Scientist: My starting design is a 70-residue minibinder against diamine acetyltransferase 2-like isoform X1, from Psyllidae.

Target: MLDCFFSCSFCFTCAMLISLQELAVFEKMPNAVKITQETLEKDGFESQPPLWKAFVAEVKEKDTHKNDGKLRLVGYALYFEFYSLLRGRALWLRDLYVEESWRQQKVGQTLIKSVVKAGVDMNCAQADWFVLSWNPARHFYEKLGAINITEKEDWHVYRLNKDTMAQICSK

Binder: DENMKDILIYYPERNAQGRLVKKRITYRLRRKTPEELAAMGDDEDADDDDEHYEERELKREVLAVEPPKQ

Folding the sequences together gives this model.
């Protein structure tokens, strides 16, 4: 997959957009993906610092012949750095996706471990993320030692949509 | 051998010259033997399919460096 003729950034973002659409369908939000490849490439590869970073996973079975001519992506993890006034540098794990046929075979663990290692190398105090309440990945996260702070600390997550933000500013 | 698979993790990084570098880490995934699975006992780790596999890092590679602009 990542050995195409195009630039490294183009190949990488193309692979991620395909996986992002699959994740959106899995999460029952098939129309949620609004970002274009051009915007994703700009924000991750042209922006300094990058607005996001990612790891992409492929799996190769030993002694398996693949002759369809296409690289097969099996998952990705997307993250970005943020700041906590209480703890300093932190990471947000924005997406973690593994193709259904490859789940529970260490791909997700390997991806999140890569993100955590990046956080350790940057001296991050924590890594945070959201997960839908029905998503069985919650068990995987809790086994890693992650704490459900929605339950422990009674946080609510709020959002102002783009149009609402504009209305607030326009009066 | 059929109990072995490789996981390939790709990521970009900018080098000191500011050029994009494509990097890859290769991990070898081996399904644990019945003896190894039995040795895990009856705890919650034994019920986790991820823990039926052992993983080790094999190598890290630089696959490509972004060419200079034309």
């Amino acid at each position: 997959m990542l050995d195409c003729f195009f630039s490294c950034s183009f190949c990488f973002t193309c692979a991620m957009l395909i996986s992002l659409q699959e994740l959106a369908v899995f999460e029952k939000m098939p129309n949620a993906v609004k970002i274009t490849q051009e915007t994703l490439e700009k924000d991750g590869f042209e922006s300094q610092p990058p607005l996001w970073k990612a790891f992409v996973a492929e799996v190769k079975e030993k002694d398996t012949h693949k002759n369809d001519g296409k690289l097969r992506l099996v998952g990705y993890a997307l993250y970005f750095e943020f700041y906590s006034l209480l703890r300093g540098r932190a990471l947000w794990l924005r997406d973690l996706y593994v193709e259904e046929s490859w789940r529970q075979q260490k791909v997700g663990q390997t991806l999140i471990k890569s993100v955590v290692k990046a956080g350790v190398d940057m001296n991050c105090a924590q890594a945070d993320w959201f997960v839908l309440s029905w998503n069985p990945a919650r068990h995987f996260y809790e086994k890693l030692g992650a704490i459900n702070i929605t339950e422990k600390e009674d946080w609510h997550v709020y959002r102002l949509n783009k149009d609402t933000m504009a209305q607030i500013c326009s009066k | 051998d059929e109990n072995m698979k490789d996981i390939l993790i790709y990521y970009p990084e900018r080098n000191a010259q500011g050029r994009l570098v494509k990097k890859r880490i290769t991990y070898r995934l081996r399904r644990k033997t019945p003896e190894e699975l039995a040795a895990m006992g009856d705890d919650e780790d034994a019920d986790d399919d991820d823990e039926h596999y052992e993983e080790r890092e094999l190598k890290r590679e630089v696959l490509a460096v972004e060419p200079p602009k034309q």

How does it sit?

Colleague: Its first strand pairs with a target strand through backbone hydrogen bonds to V56, E58 and K60. Its side chains reach neighboring helices, and an acidic binder loop lies against target Q104 to K106. All structures and binding effects here are computed, not measured.

Scientist: Call the running best the template. Binder I9 nestles among target F55, A57, T110 and L111. Should I prioritize I9→K?

Colleague: No, predicted binding falls sharply, and no reliable pose emerges. Lysine probably buries a charge in a largely hydrophobic pocket.

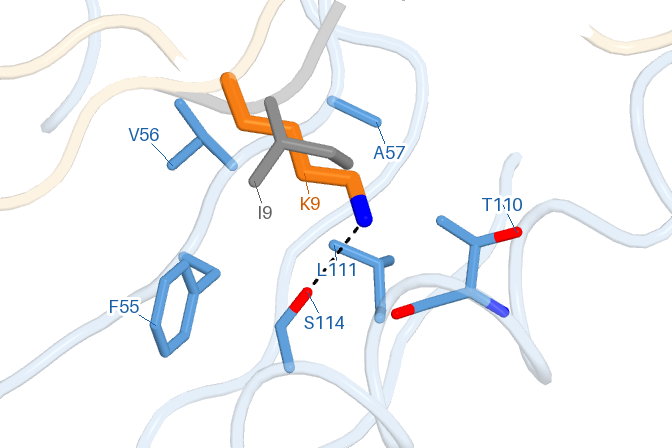
I9→K, old side chain gray and new orange, with target residues including F55, A57 and L111 in blue. Dashes in these pictures mark polar contacts in a single prediction; the text counts only contacts that most of the models share.

Scientist: Binder D50 touches target Q104 and K106 and hydrogen-bonds to the Q105 and K106 backbone. Does D50→S strengthen or weaken binding?

Colleague: Neither; predicted binding stays about the same. Serine makes a backbone hydrogen bond with target Q104, perhaps offsetting the lost contacts. The template keeps D50.

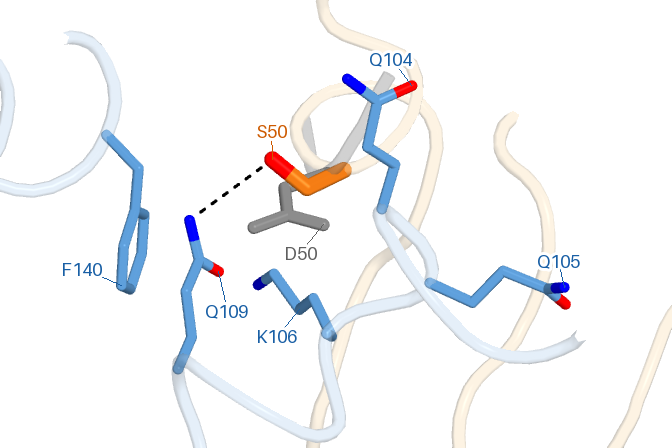
D50→S beside target Q104, Q105 and K106.

Scientist: Binder L8 pairs backbones with target E58 and leans on E58 and K60. Your verdict on L8→M: tighter, looser or the same?

Colleague: The same, as modelled, so L8 stays. Methionine shifts to target V59 but keeps the backbone pairing, which may matter more.

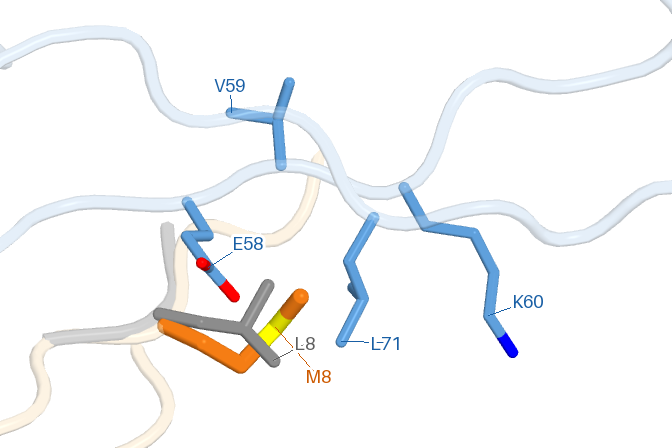
L8→M near target E58, V59 and K60.

Scientist: Binder I7 rests against target V107 and T110. Is I7→R worth prioritizing?

Colleague: No, expected binding drops steeply, with no convincing placement of the binder. This helix surface probably cannot accommodate a long, charged side chain.

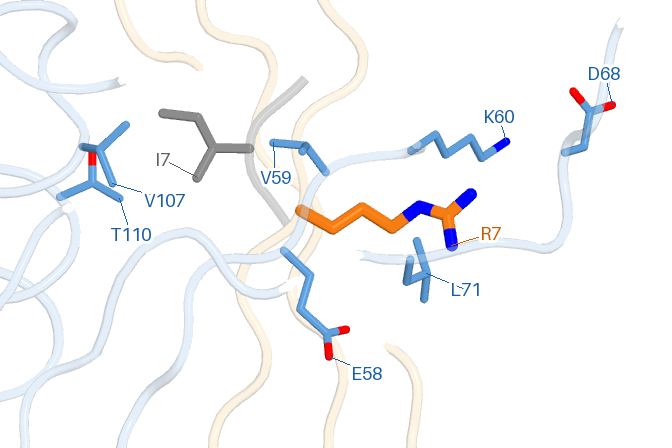
I7→R with target V59, V107 and T110.

Scientist: Binder D6 and Y10 pair with the backbone of target K60 and V56, respectively. Y10 also hydrogen-bonds to target E58, while binder D48 grazes target K143. Does D6→P/Y10→R/D48→P strengthen or weaken binding?

Colleague: It is predicted to weaken it greatly, leaving no trustworthy pose. Proline lacks an amide hydrogen and could disrupt strand pairing at position 6, but no swap is isolated.

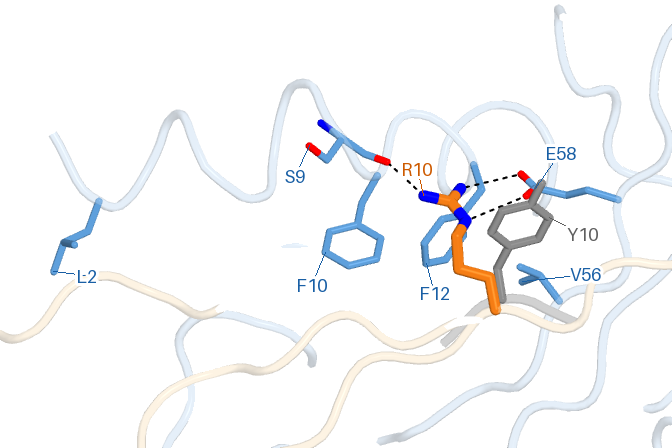
Y10→R near target F12, V56 and E58.

Scientist: Binder R14 hydrogen-bonds to the backbone of target F45. Is R14→N tighter, looser or the same?

Colleague: Looser, by prediction. Asparagine only brushes target Q48 and seems too short to reach that backbone.

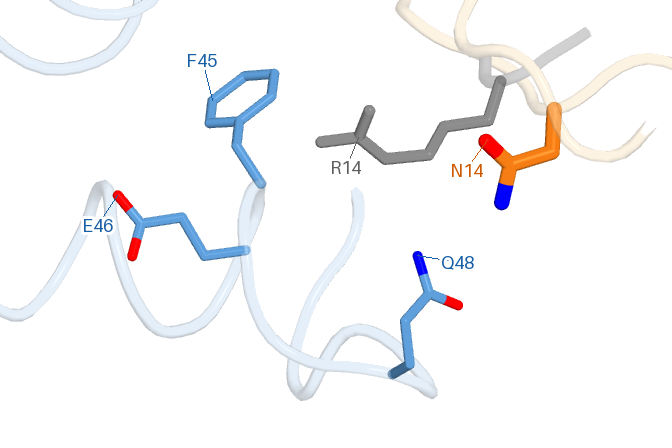
R14→N beside target F45, E46 and Q48.

Scientist: Binder L20 touches target C8 and F45. Should I prioritize L8→H/R14→Y/L20→W, which also changes those partners of target E58 and F45?

Colleague: No, predicted binding falls. H8 and Y14 preserve their hydrogen bonds to the target backbone, but H8 loses its packing and W20 retains only target F45. Reduced packing may explain it, though the blame cannot be divided.

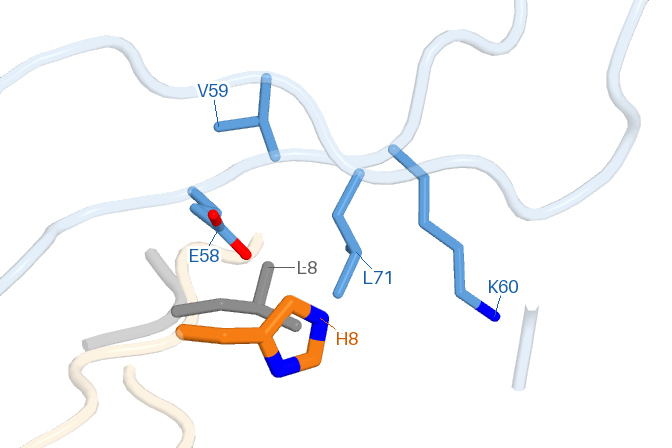
L8→H near target E58, K60 and L71.

Scientist: Binder P12 sits against target F12 and F45. Does P12→I strengthen or weaken binding?

Colleague: It is predicted to strengthen it, and this mutant becomes the template. Isoleucine touches the same rings, while binder Y10, R14 and L20 gain contacts with target F12, Q48 and F5, respectively. A branched hydrophobic residue probably suits both the strand and the aromatic patch better than proline.

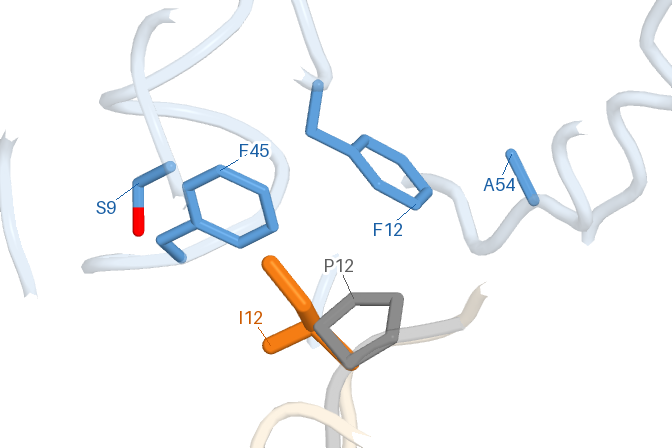
P12→I with target S9, F12 and F45.

Scientist: Now binder I7 touches target K106 and V107, binder Y10 contacts target F12, V56 and E58, and binder E55 hydrogen-bonds to target T110. Your verdict on I7→L/Y10→V/E55→V?

Colleague: Tighter, as computed, so all three swaps join the template. L7 lies against target V107 and T110, V10 keeps target F12 and the V56 pairing, and V55 meets target K106. Binder D45 and E51 gain salt bridges to target K143 and K106. Compact nonpolar side chains may fit better, but no single swap earns the credit.

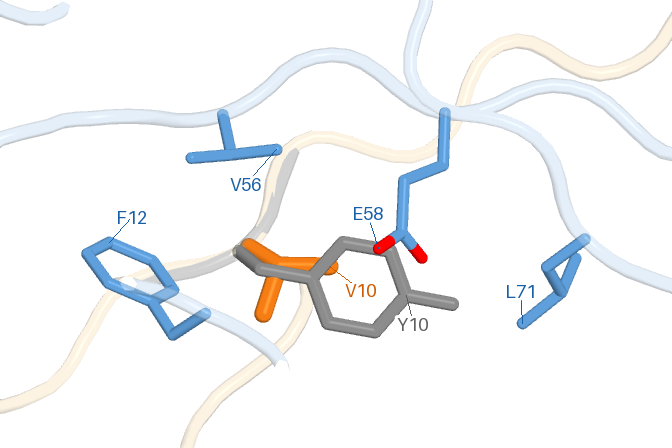
Y10→V beside target F12, V56 and E58.

Scientist: Binder L8 now rests on target E58 and L71, binder V62 has no lasting contact, and binder P67 skims target F5. Should I prioritize L8→Y/V62→I/P67→E?

Colleague: No particular reason; predicted binding is essentially unchanged, and the template stands. Y8 adds contact with target K60, I62 stays unengaged, and E67 approaches the like-charged target D3. These effects may be small or cancel out.

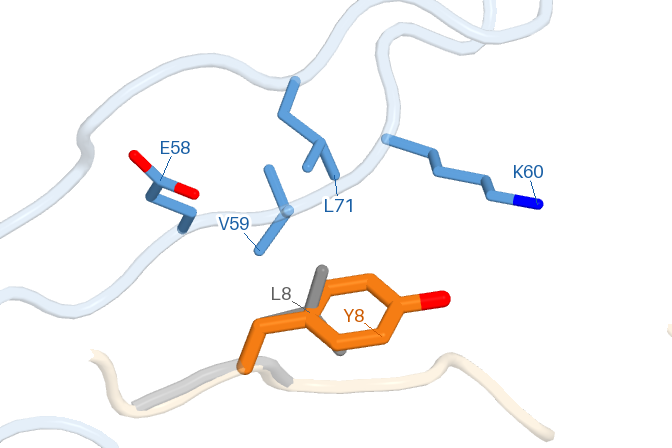
L8→Y with target E58, K60 and L71.

Scientist: Binder K5 touches target W102, binder Y11 touches target F55, and binder D48 now forms a salt bridge with target K143. Does K5→M/Y11→V/D48→S strengthen or weaken binding?

Colleague: It is predicted to weaken it. M5 adds target V59 and V11 still reaches F55, but S48 loses the salt bridge. That loss, or the missing aromatic ring at position 11, could be responsible.

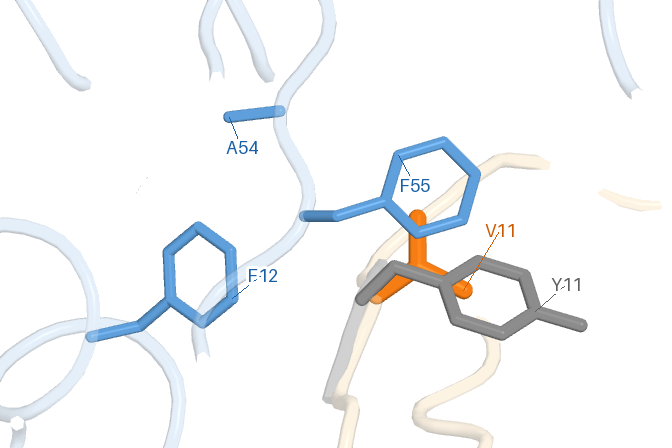
Y11→V near target F12, A54 and F55.

Scientist: And L8→Y alone, replacing the leucine against target E58 and L71: tighter, looser or the same?

Colleague: The same in the prediction, so L8 remains. Tyrosine again adds target K60, suggesting that extra contact here buys little.

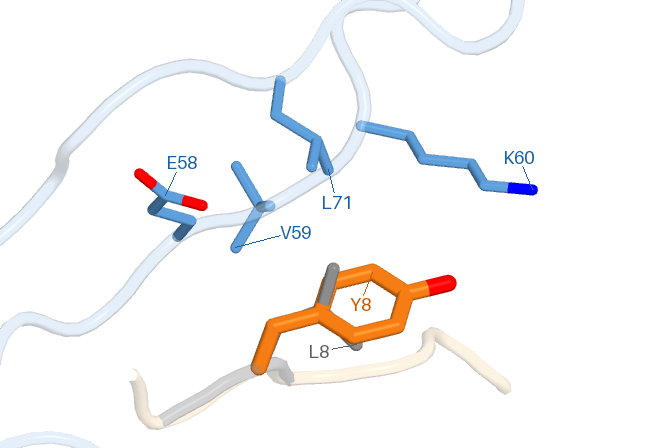
L8→Y beside target E58, V59, K60 and L71.

Scientist: Binder K22 lies against target C8. Does K22→R deserve priority?

Colleague: Not particularly; expected binding holds steady, and K22 stays. Arginine makes the same contact, so either long side chain seems to serve.

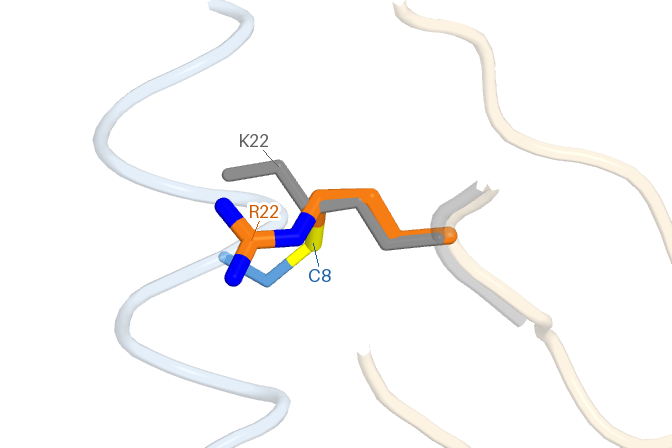
K22→R beside target C8.

Scientist: Binder Y11 and L20 touch target F55 and F45, respectively, and binder D50 holds the target's Q104 to K106 loop. Does Y11→R/L20→K/D50→S strengthen or weaken binding?

Colleague: The prediction is weaker binding. R11 and K20 keep their aromatic partners, and R11 hydrogen-bonds to target Y79, but S50 retains only target Q104 and binder V10 loses target F12. Since D50→S is neutral on the starting template, charges beside the phenylalanines seem the likelier cause.

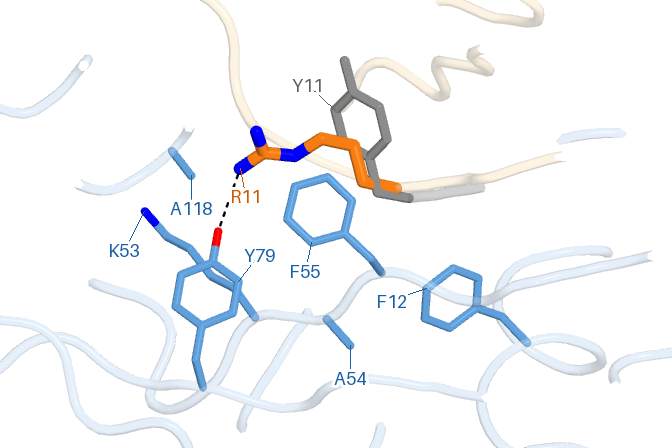
Y11→R with target F12, F55 and Y79.

Scientist: Binder E44 grazes target K143, binder D45 forms a salt bridge with it, and binder Y53 lies on target Q105 and K106. Your verdict on E44→D/D45→A/Y53→F?

Colleague: About the same predicted binding, so the template stands. D44 and A45 make no steady contact, while F53 keeps tyrosine's packing and backbone hydrogen bond. That salt bridge and the hydroxyl appear dispensable.

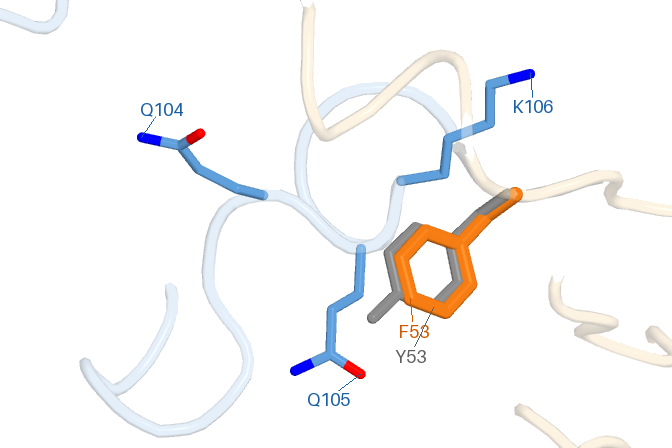
Y53→F near target Q104, Q105 and K106.

Scientist: Which mutant ranks best overall?

Colleague: The one carrying I7→L/Y10→V/P12→I/E55→V, predicted to bind far better than the start, with a confidently modelled interface.

Its sequence: DENMKDLLIVYIERNAQGRLVKKRITYRLRRKTPEELAAMGDDEDADDDDEHYEVRELKREVLAVEPPKQ

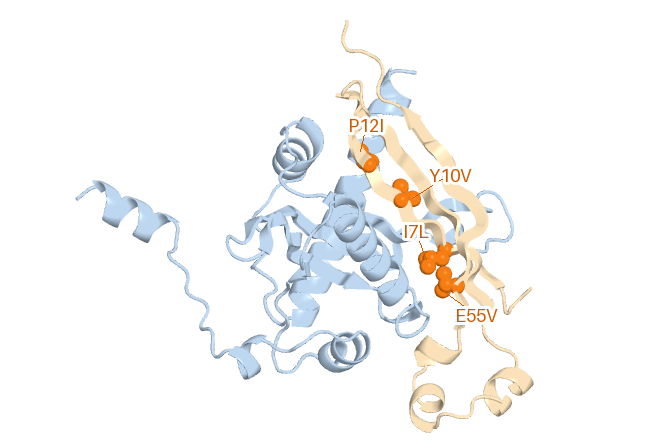
The whole final complex, target pale blue and binder pale orange, with side chains that differ from the start as orange spheres.

Scientist: So what does this target want from a binder?

Colleague: The predictions favor a strand paired with target V56 and E58 and lined with hydrophobic side chains: leucine or isoleucine at binder position 7 against target V107, isoleucine at 9 between target F55 and L111, and isoleucine at 12 against target F12 and F45. Position 14 appears to need enough reach to hydrogen-bond to the F45 backbone. Valines at 10 and 55, an aromatic at 11, leucine at 20 and an acid at 48 have support only from combined swaps.

Binder positions 8, 22 and 50 tolerate some change. Avoid positive charge at 7 and 9, proline at 12 and, less certainly, proline at 6 or positive charge at 11 and 20.